Shaping a nanobody against a plant SUI1 domain

Our target is a SUI1 domain-containing protein from the Pentapetalae group of flowering plants, possibly just one domain of it.

Target sequence: MIGSEIEIPTHFDPFTEAKELGGVGAKEYIHIRIQQRNGKKKLTTVQGLKELGLEKILKDLKKELCCNGNVVQDKEHGKIIQLQGDHRKNVSQLLVQAGLVMKDQIKIHGF

Starting nanobody: EVQLVESGGGVVQPGGSLRLSCVASRIPGFFPQFAWYRQTPGNQRDWLATINYYGREKYADSVKGRFTVSRDNAKNTVYLQMNSLRPEDTALYYCRDRVGDYWGQGTLVTVSS

Structure prediction before any mutation:
Amino acid sequence: MIGSEIEIPTHFDPFTEAKELGGVGAKEYIHIRIQQRNGKKKLTTVQGLKELGLEKILKDLKKELCCNGNVVQDKEHGKIIQLQGDHRKNVSQLLVQAGLVMKDQIKIHGF
Amino acid sequence: EVQLVESGGGVVQPGGSLRLSCVASRIPGFFPQFAWYRQTPGNQRDWLATINYYGREKYADSVKGRFTVSRDNAKNTVYLQMNSLRPEDTALYYCRDRVGDYWGQGTLVTVSS
Repeated sequence: MIGSEIEIPTHFDPFTEAKELGGVGAKEYIHIRIQQRNGKKKLTTVQGLKELGLEKILKDLKKELCCNGNVVQDKEHGKIIQLQGDHRKNVSQLLVQAGLVMKDQIKIHGF
Repeated sequence: EVQLVESGGGVVQPGGSLRLSCVASRIPGFFPQFAWYRQTPGNQRDWLATINYYGREKYADSVKGRFTVSRDNAKNTVYLQMNSLRPEDTALYYCRDRVGDYWGQGTLVTVSS
């Protein structure tokens, strides 16, 4: 198929918006990590997600990923979502699809 | 595959209202973010409004206060309530999802006296 379709740009595209007003810009990231303690199953953690209602987001993630999880409070990093298992890629994809974060605002650690 | 079908367009007098619908079918993923755009002939598509899965709305300045986006996740449907319509709102209106980056045929809104 010949791809001669004209790409029609938009002046403002909310799917690529990355910056909040009044801050240092879009330097803050959502960090998705893998964590494992001795003798325990792996955990996926999501740090830095600044949404109200993280419990509802957690509920949807647990349902979609078929896993256990919780939200814990960290003194330095605030609320952190924990999911049983290694769900780093799937969590990243779901958060972007839901419109909670942009793809370039996510850092995935621990390959 | 994901398909988007816009409807609800029509002819309305200035100052009138219309409610557009966008039905998403065969959605293989969850948590879709949707946006509304419009286009006049020979021009770029203009973004109007966005709504994420959890109901967070954003609006272009040109329509803020007149247009309202909403969604019904049980029906996989996104709405655009357009109030206080003006002749310059005449355009072909499109719904877009983030997963498929898909554009349908759109629904025509004509605002004329």

The site combines helical residues, including Phe15, Lys56, Ile57, Asp60, Glu64, Gln97 and Ala98, with loop residues such as Asp13, Gly99 and Leu100. Numbering runs sequentially along each chain, without an antibody scheme. Every structure here is computed, and every verdict on binding is a prediction from a modeled interface, not a measurement.

Each mutant is built on the best design so far, the baseline. We begin with the starting nanobody, which has no dependable placement on the target.

1. T50V, Y53D and Y54F in CDR2, with R98Y in CDR3, versus the baseline: predicted weaker. Polar groups are removed and charges rearranged, but neither design docks convincingly, so contacts cannot tell us why.

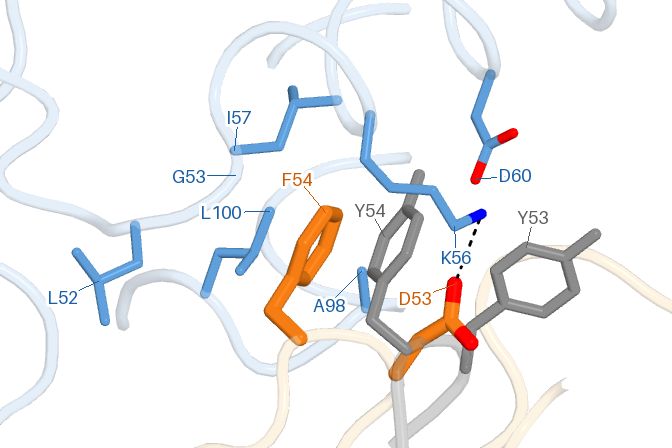
Y54F and Y53D with target Lys56, Ile57 and Asp60; old side chains are gray, new ones orange and target residues blue. Each close-up shows one of several predicted models, with close polar atoms joined by dashes; only those that persist from model to model count as bonds in the text.

2. As for N52D and Y54G, the binder is expected to bind worse. CDR2 gains an acid and loses an aromatic ring, and its placement remains uncertain.

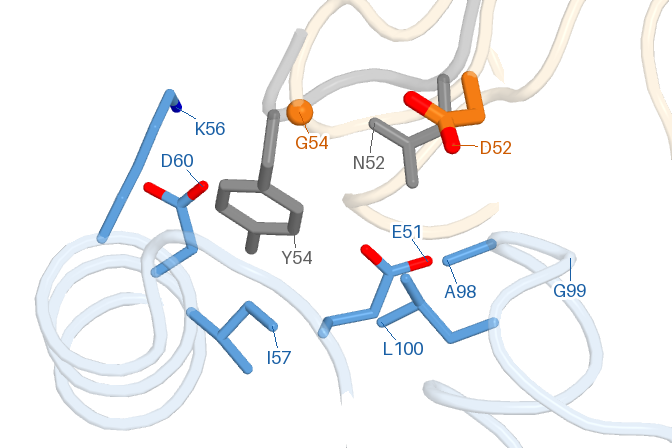
Y54G and N52D with target Glu51, Lys56 and Gly99.

3. For the mutant with F31M in CDR1 and R56P in CDR2, predicted affinity holds about steady. A pose emerges, but Met31 only grazes the target's Ala98, and Pro56 its Glu51. Such light contact apparently adds little, and we keep the baseline.

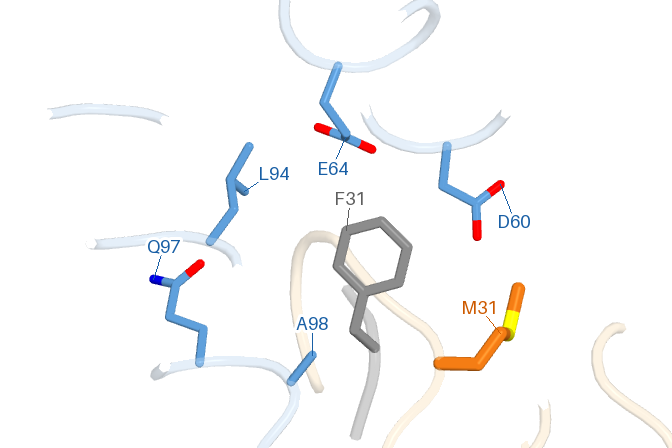
F31M with target Asp60, Glu64 and Ala98.

4. F31Y and Y54E versus the baseline: weaker in the model. CDR1 gains a hydroxyl and CDR2 trades a ring for an acid, with no reliable pose to interpret.

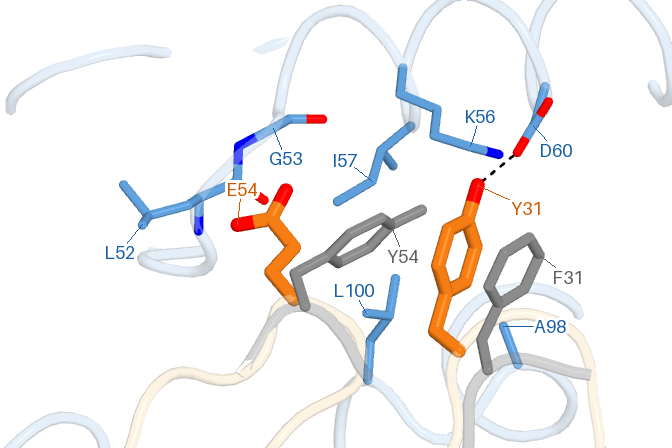
F31Y and Y54E with target Lys56, Asp60 and Ala98, the old binder overlaid on the new pose.

5. As for F31Q and Y54E, computed binding ends up worse. Both aromatics become polar and docking stays unresolved. Glu54 is shared with the previous mutant, but is never tested alone.

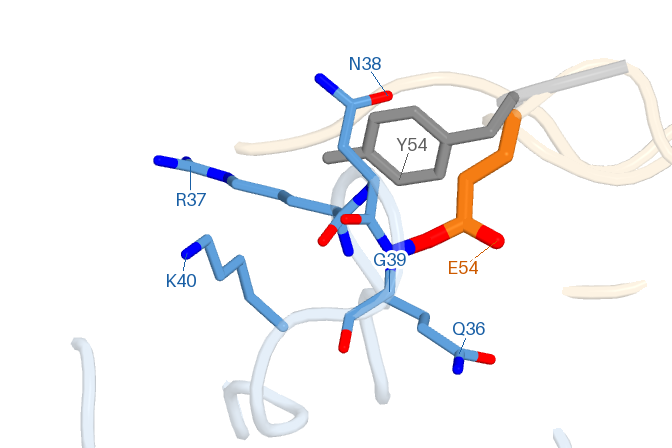
Y54E with target Arg37, Asn38 and Lys40, the old binder overlaid on the new pose.

6. For T50S, Y53F and Y54M in CDR2, plus R96D in CDR3, predicted affinity declines. The tyrosine hydroxyls go and a charge reverses, again without trustworthy contacts to explain the result.

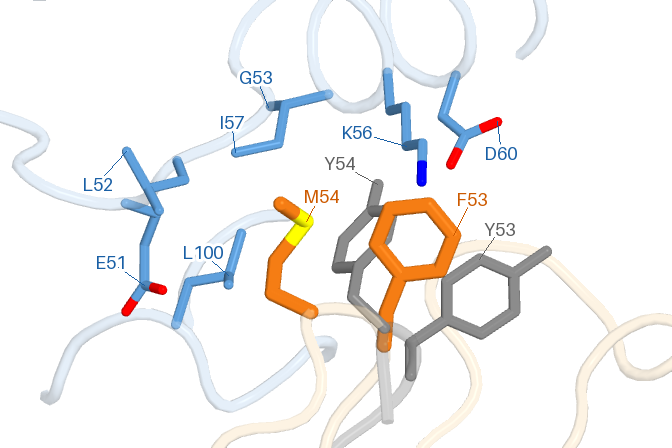
Y54M and Y53F with target Lys56, Ile57 and Leu100.

7. F34L in CDR1 and Y53V in CDR2 versus the baseline: modeled as weaker. Smaller aliphatic side chains replace the rings, and the nanobody still finds no definite seat.

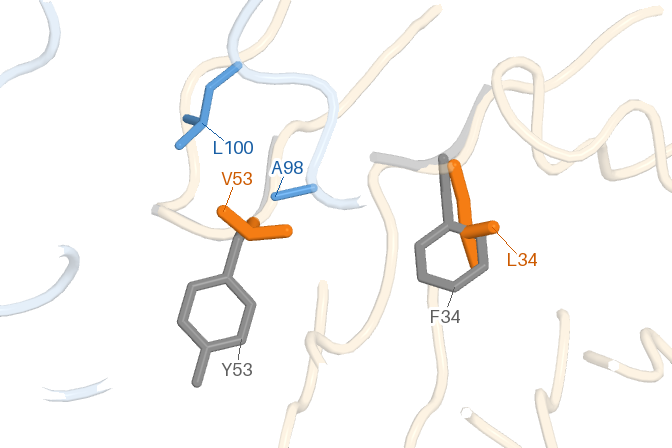
Y53V and F34L with target Ala98 and Leu100, the old binder overlaid on the new pose.

8. As for F31Y, N52S, Y53S and R98I, spanning all three CDRs, we predict worse binding. CDR2's side chains shrink and CDR3 loses a charge, but the geometry is too uncertain to assign a cause.

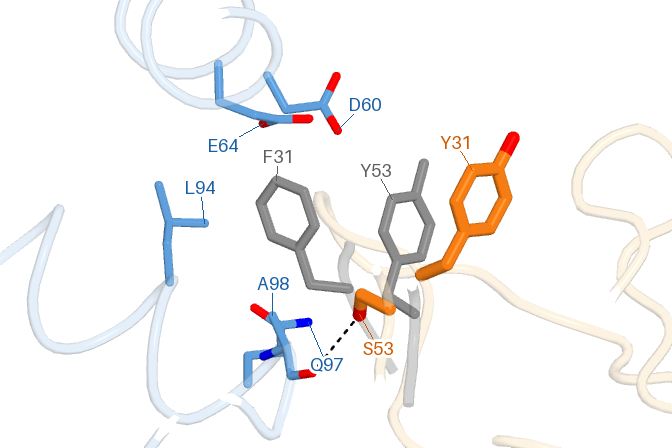
F31Y and Y53S with target Asp60, Glu64 and Gln97.

9. For P32V in CDR1 and V99Y in CDR3, predicted affinity improves. We now have a credible pose, with Val32 and Tyr99 both resting against the target's Gln97. Removing proline may free the CDR1 backbone, while tyrosine offers a broad face to the glutamine. We cannot divide the credit, and both substitutions enter the baseline.

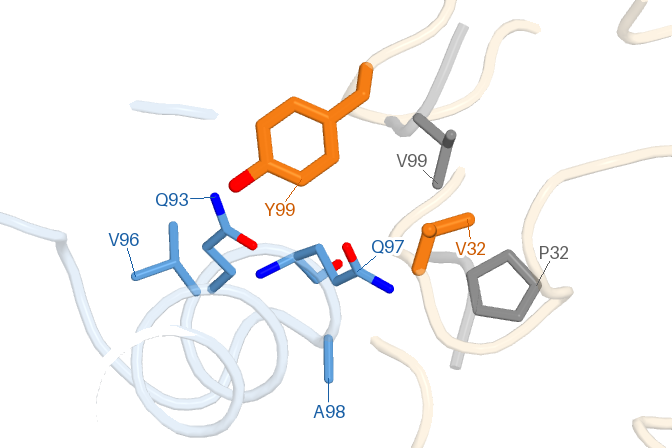
V99Y and P32V with target Gln93, Val96 and Gln97.

10. V32I in CDR1, N52Y in CDR2, and R96K and D101P in CDR3 versus the baseline: predicted far weaker. In the baseline, Val32 meets target Gln97, and Asn52 hydrogen-bonds to the backbone of target Leu21 while lying against Gly99. Arg96 and Asp101 hardly reach the target. The mutant loses the pose, perhaps because larger side chains crowd the close contacts.

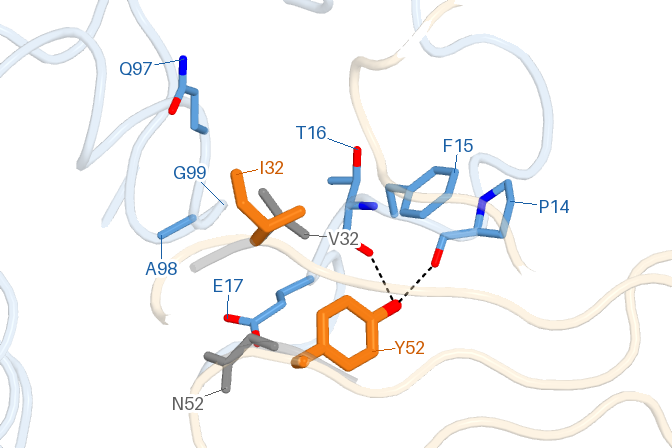
N52Y and V32I with target Phe15, Gln97 and Gly99.

11. As for T50S and R56F in CDR2, the binder is expected to bind worse. Both original residues lean on target Leu21. Arg56 also hydrogen-bonds to the target backbone at Leu21 and Gly22 and forms a salt bridge with Glu51. Phenylalanine can supply neither polar interaction, which may be why docking becomes uncertain.

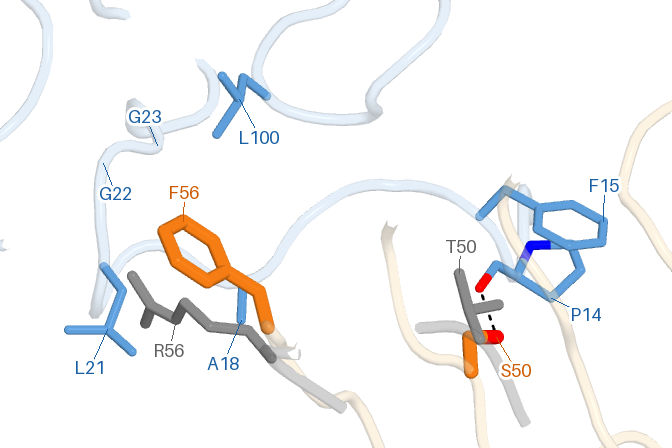
R56F and T50S with target Ala18, Leu21 and Gly22.

12. For Y54H in CDR2 and R98L in CDR3, computed affinity falls sharply. The baseline's Tyr54 lies across target Lys56, Ile57, Asp60 and Leu100, hydrogen-bonding to Asp60, while Arg98 rests on target Phe15. No reliable pose survives. Histidine may be too polar for that partly oily patch, though either substitution could be responsible.

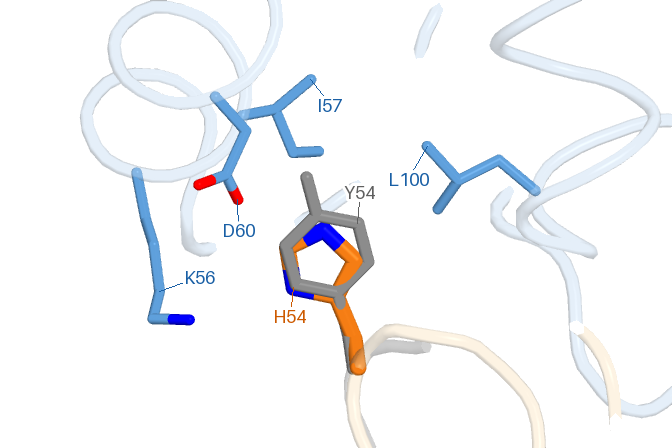
Y54H with target Lys56, Ile57, Asp60 and Leu100, the mutant overlaid on the earlier pose.

13. F31Y, Y54I, E57Y and R96K versus the baseline: far weaker by prediction, with no settled pose. The binder's Glu57 and Arg96 are marginal contacts, but Tyr54 is well engaged, and CDR1's Phe31 nestles among target Asp60, Glu64, Leu94 and Ala98. An added hydroxyl might fit poorly there, and isoleucine cannot keep Tyr54's hydrogen bond, but neither effect is isolated.

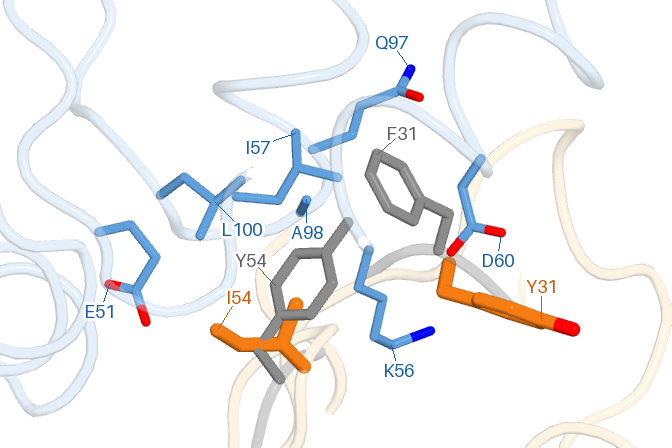
F31Y and Y54I with target Ile57, Asp60 and Ala98.

14. As for G29S and F30R in CDR1, K58Y in CDR2 and G100N in CDR3, modeled binding ends up better. Positions 29 and 30 previously make no lasting contact. Now Ser29 hydrogen-bonds to target Gln97, and Arg30 forms salt bridges with Asp60 and Glu64, complementing that acidic helix face. Tyr58 gives up lysine's salt bridge with target Glu20 but packs against Phe15, Glu20 and Leu21. Asn100 stays out of contact.

The pose also shifts: the binder's Val32 leaves target Gln97, Phe31 trades its backbone hydrogen bond to Gln97 for packing, and Gln33 moves from Gln97 to Val96 and Ala98. The gain belongs to the whole set, which becomes our baseline.

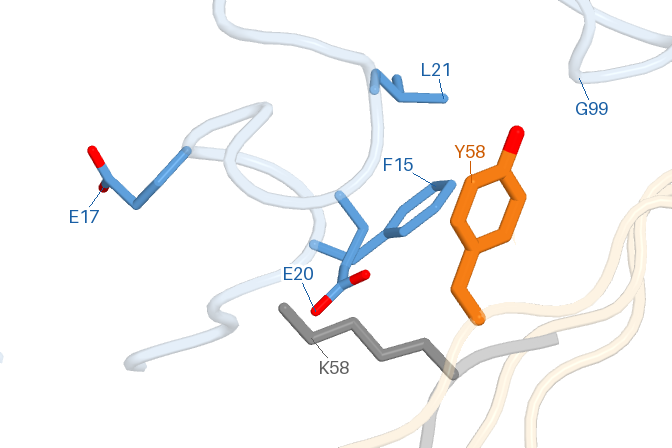
K58Y with target Phe15, Glu20 and Leu21.

15. For Y53F and Y54H in CDR2, predicted affinity drops steeply. In the baseline, Tyr53 packs against target Ala98 and bonds to it backbone to backbone, while Tyr54 covers the Ile57 and Leu100 patch and bonds to Asp60. The pose dissolves. Phenylalanine could retain a backbone bond, so suspicion falls on His54, now seen in another large loss, though never alone.

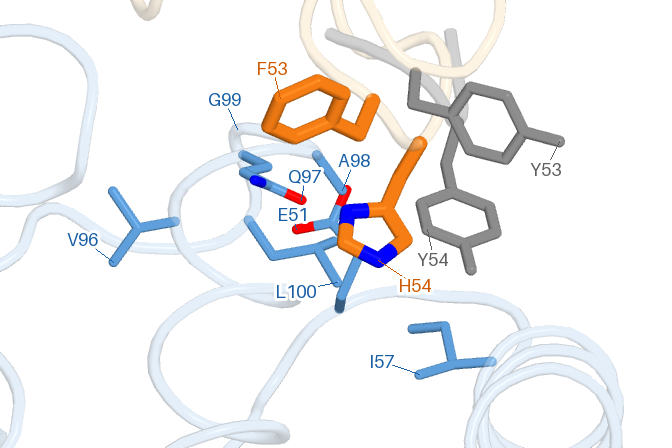
Y54H and Y53F with target Ile57, Ala98 and Leu100, the mutant overlaid on the earlier pose.

16. V32S in CDR1 and T50N in CDR2 versus the baseline: computed to be far weaker, with the pose lost. Yet Val32 only brushes target Gln97 and Thr50 has no persistent contact, so contacts do not explain this. These beta-branched residues may instead support the loops' shape.

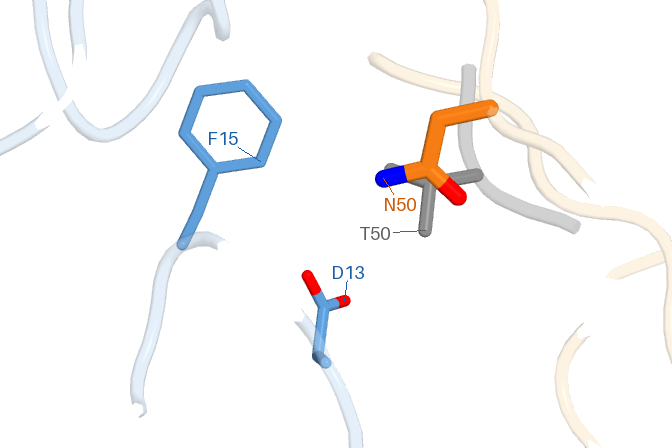
T50N with target Asp13 and Phe15.

17. As for R30K in CDR1 and Y54L in CDR2, the binder is predicted to bind better. That is despite Lys30 losing arginine's salt bridges and sitting near the like-charged target Lys63. Leu54 also surrenders the hydrogen bond to target Asp60, keeping Lys56, Ile57 and Leu100 as neighbors and adding Glu51 and Gly53.

Elsewhere, Ser29 gains a hydrogen bond to target Glu64, and Phe31 reaches Leu61 and recovers its backbone bond to Gln97. Better seating of CDR1 may outweigh the losses, and we carry both substitutions forward.

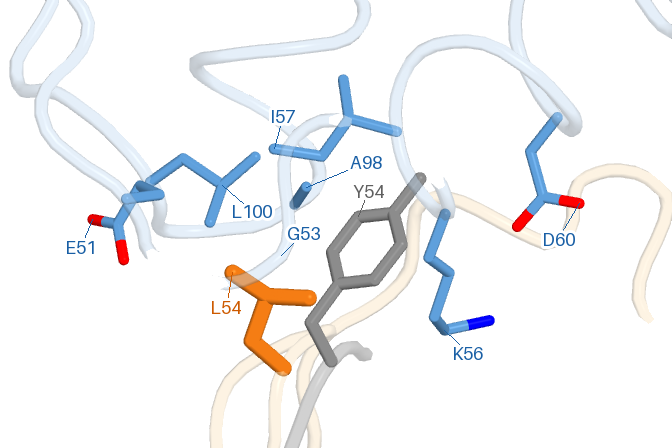
Y54L with target Glu51, Gly53, Ile57 and Leu100.

18. For S29I, F31L, Y58I and R98V, across all three CDRs, predicted affinity declines. Ile29 cannot make serine's hydrogen bonds to target Glu64 and Gln97. Leu31 keeps the backbone bond but no longer reaches target Leu61 or Leu94. Val98 stays on target Phe15 but loses arginine's salt bridge with Asp13. Position 58 is peripheral either way, and Val32's renewed packing on Gln97 apparently cannot compensate.

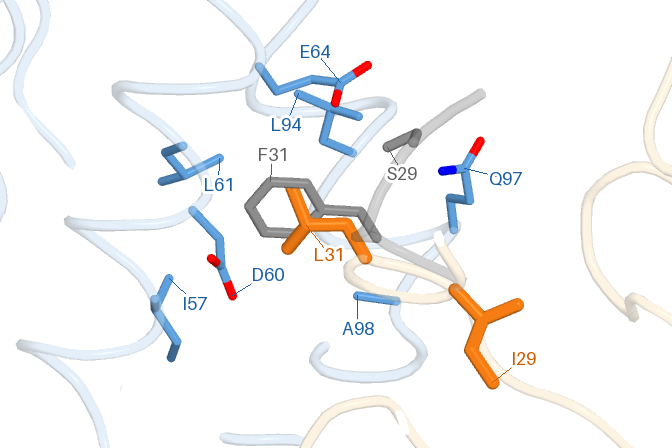
F31L and S29I with target Leu61, Glu64, Leu94 and Gln97.

Our best design overall is mutant 17, with a confidently modeled interface and far better predicted binding than the start. It carries G29S, F30K, P32V, Y54L, K58Y, V99Y and G100N.

Final sequence: EVQLVESGGGVVQPGGSLRLSCVASRIPSKFVQFAWYRQTPGNQRDWLATINYLGREYYADSVKGRFTVSRDNAKNTVYLQMNSLRPEDTALYYCRDRYNDYWGQGTLVTVSS

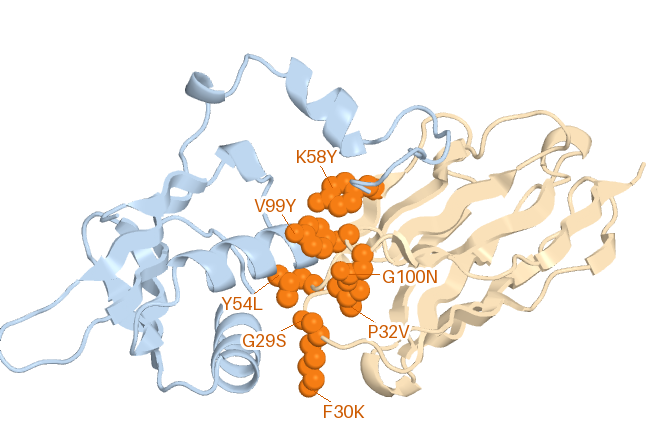
The final complex, target pale blue and binder pale orange, with side chains that differ from the start as orange spheres.

So what does this target want? In CDR1, the predictions favor phenylalanine at 31, reaching target Leu61 and Leu94, and a small hydrogen-bonding residue at 29 for Glu64 and Gln97. In CDR2, they favor Asn52 against target Gly99, leucine at 54 over Ile57 and Leu100, and Tyr53, which in the final pose spans Lys56, Ile57, Ala98 and Leu100 and supplies the hydrogen bond to Asp60. In CDR3, they favor arginine at 98 for target Asp13 and Phe15, and tyrosine at 99 against Gln93 and Gln97. The framework contributes too, with Gln44, Asp46 and Trp47 meeting target Pro9, His11 and Pro14, respectively.

The predictions discourage histidine or glutamate at 54, tyrosine at 31, and casual changes to Val32 and Thr50. Nor is every hydrophobe interchangeable, since mutants with isoleucine, methionine or phenylalanine at 54 all fare worse. Because substitutions always come in groups, these preferences remain inferences, but they point toward close-fitting packing edged by well-placed polar contacts.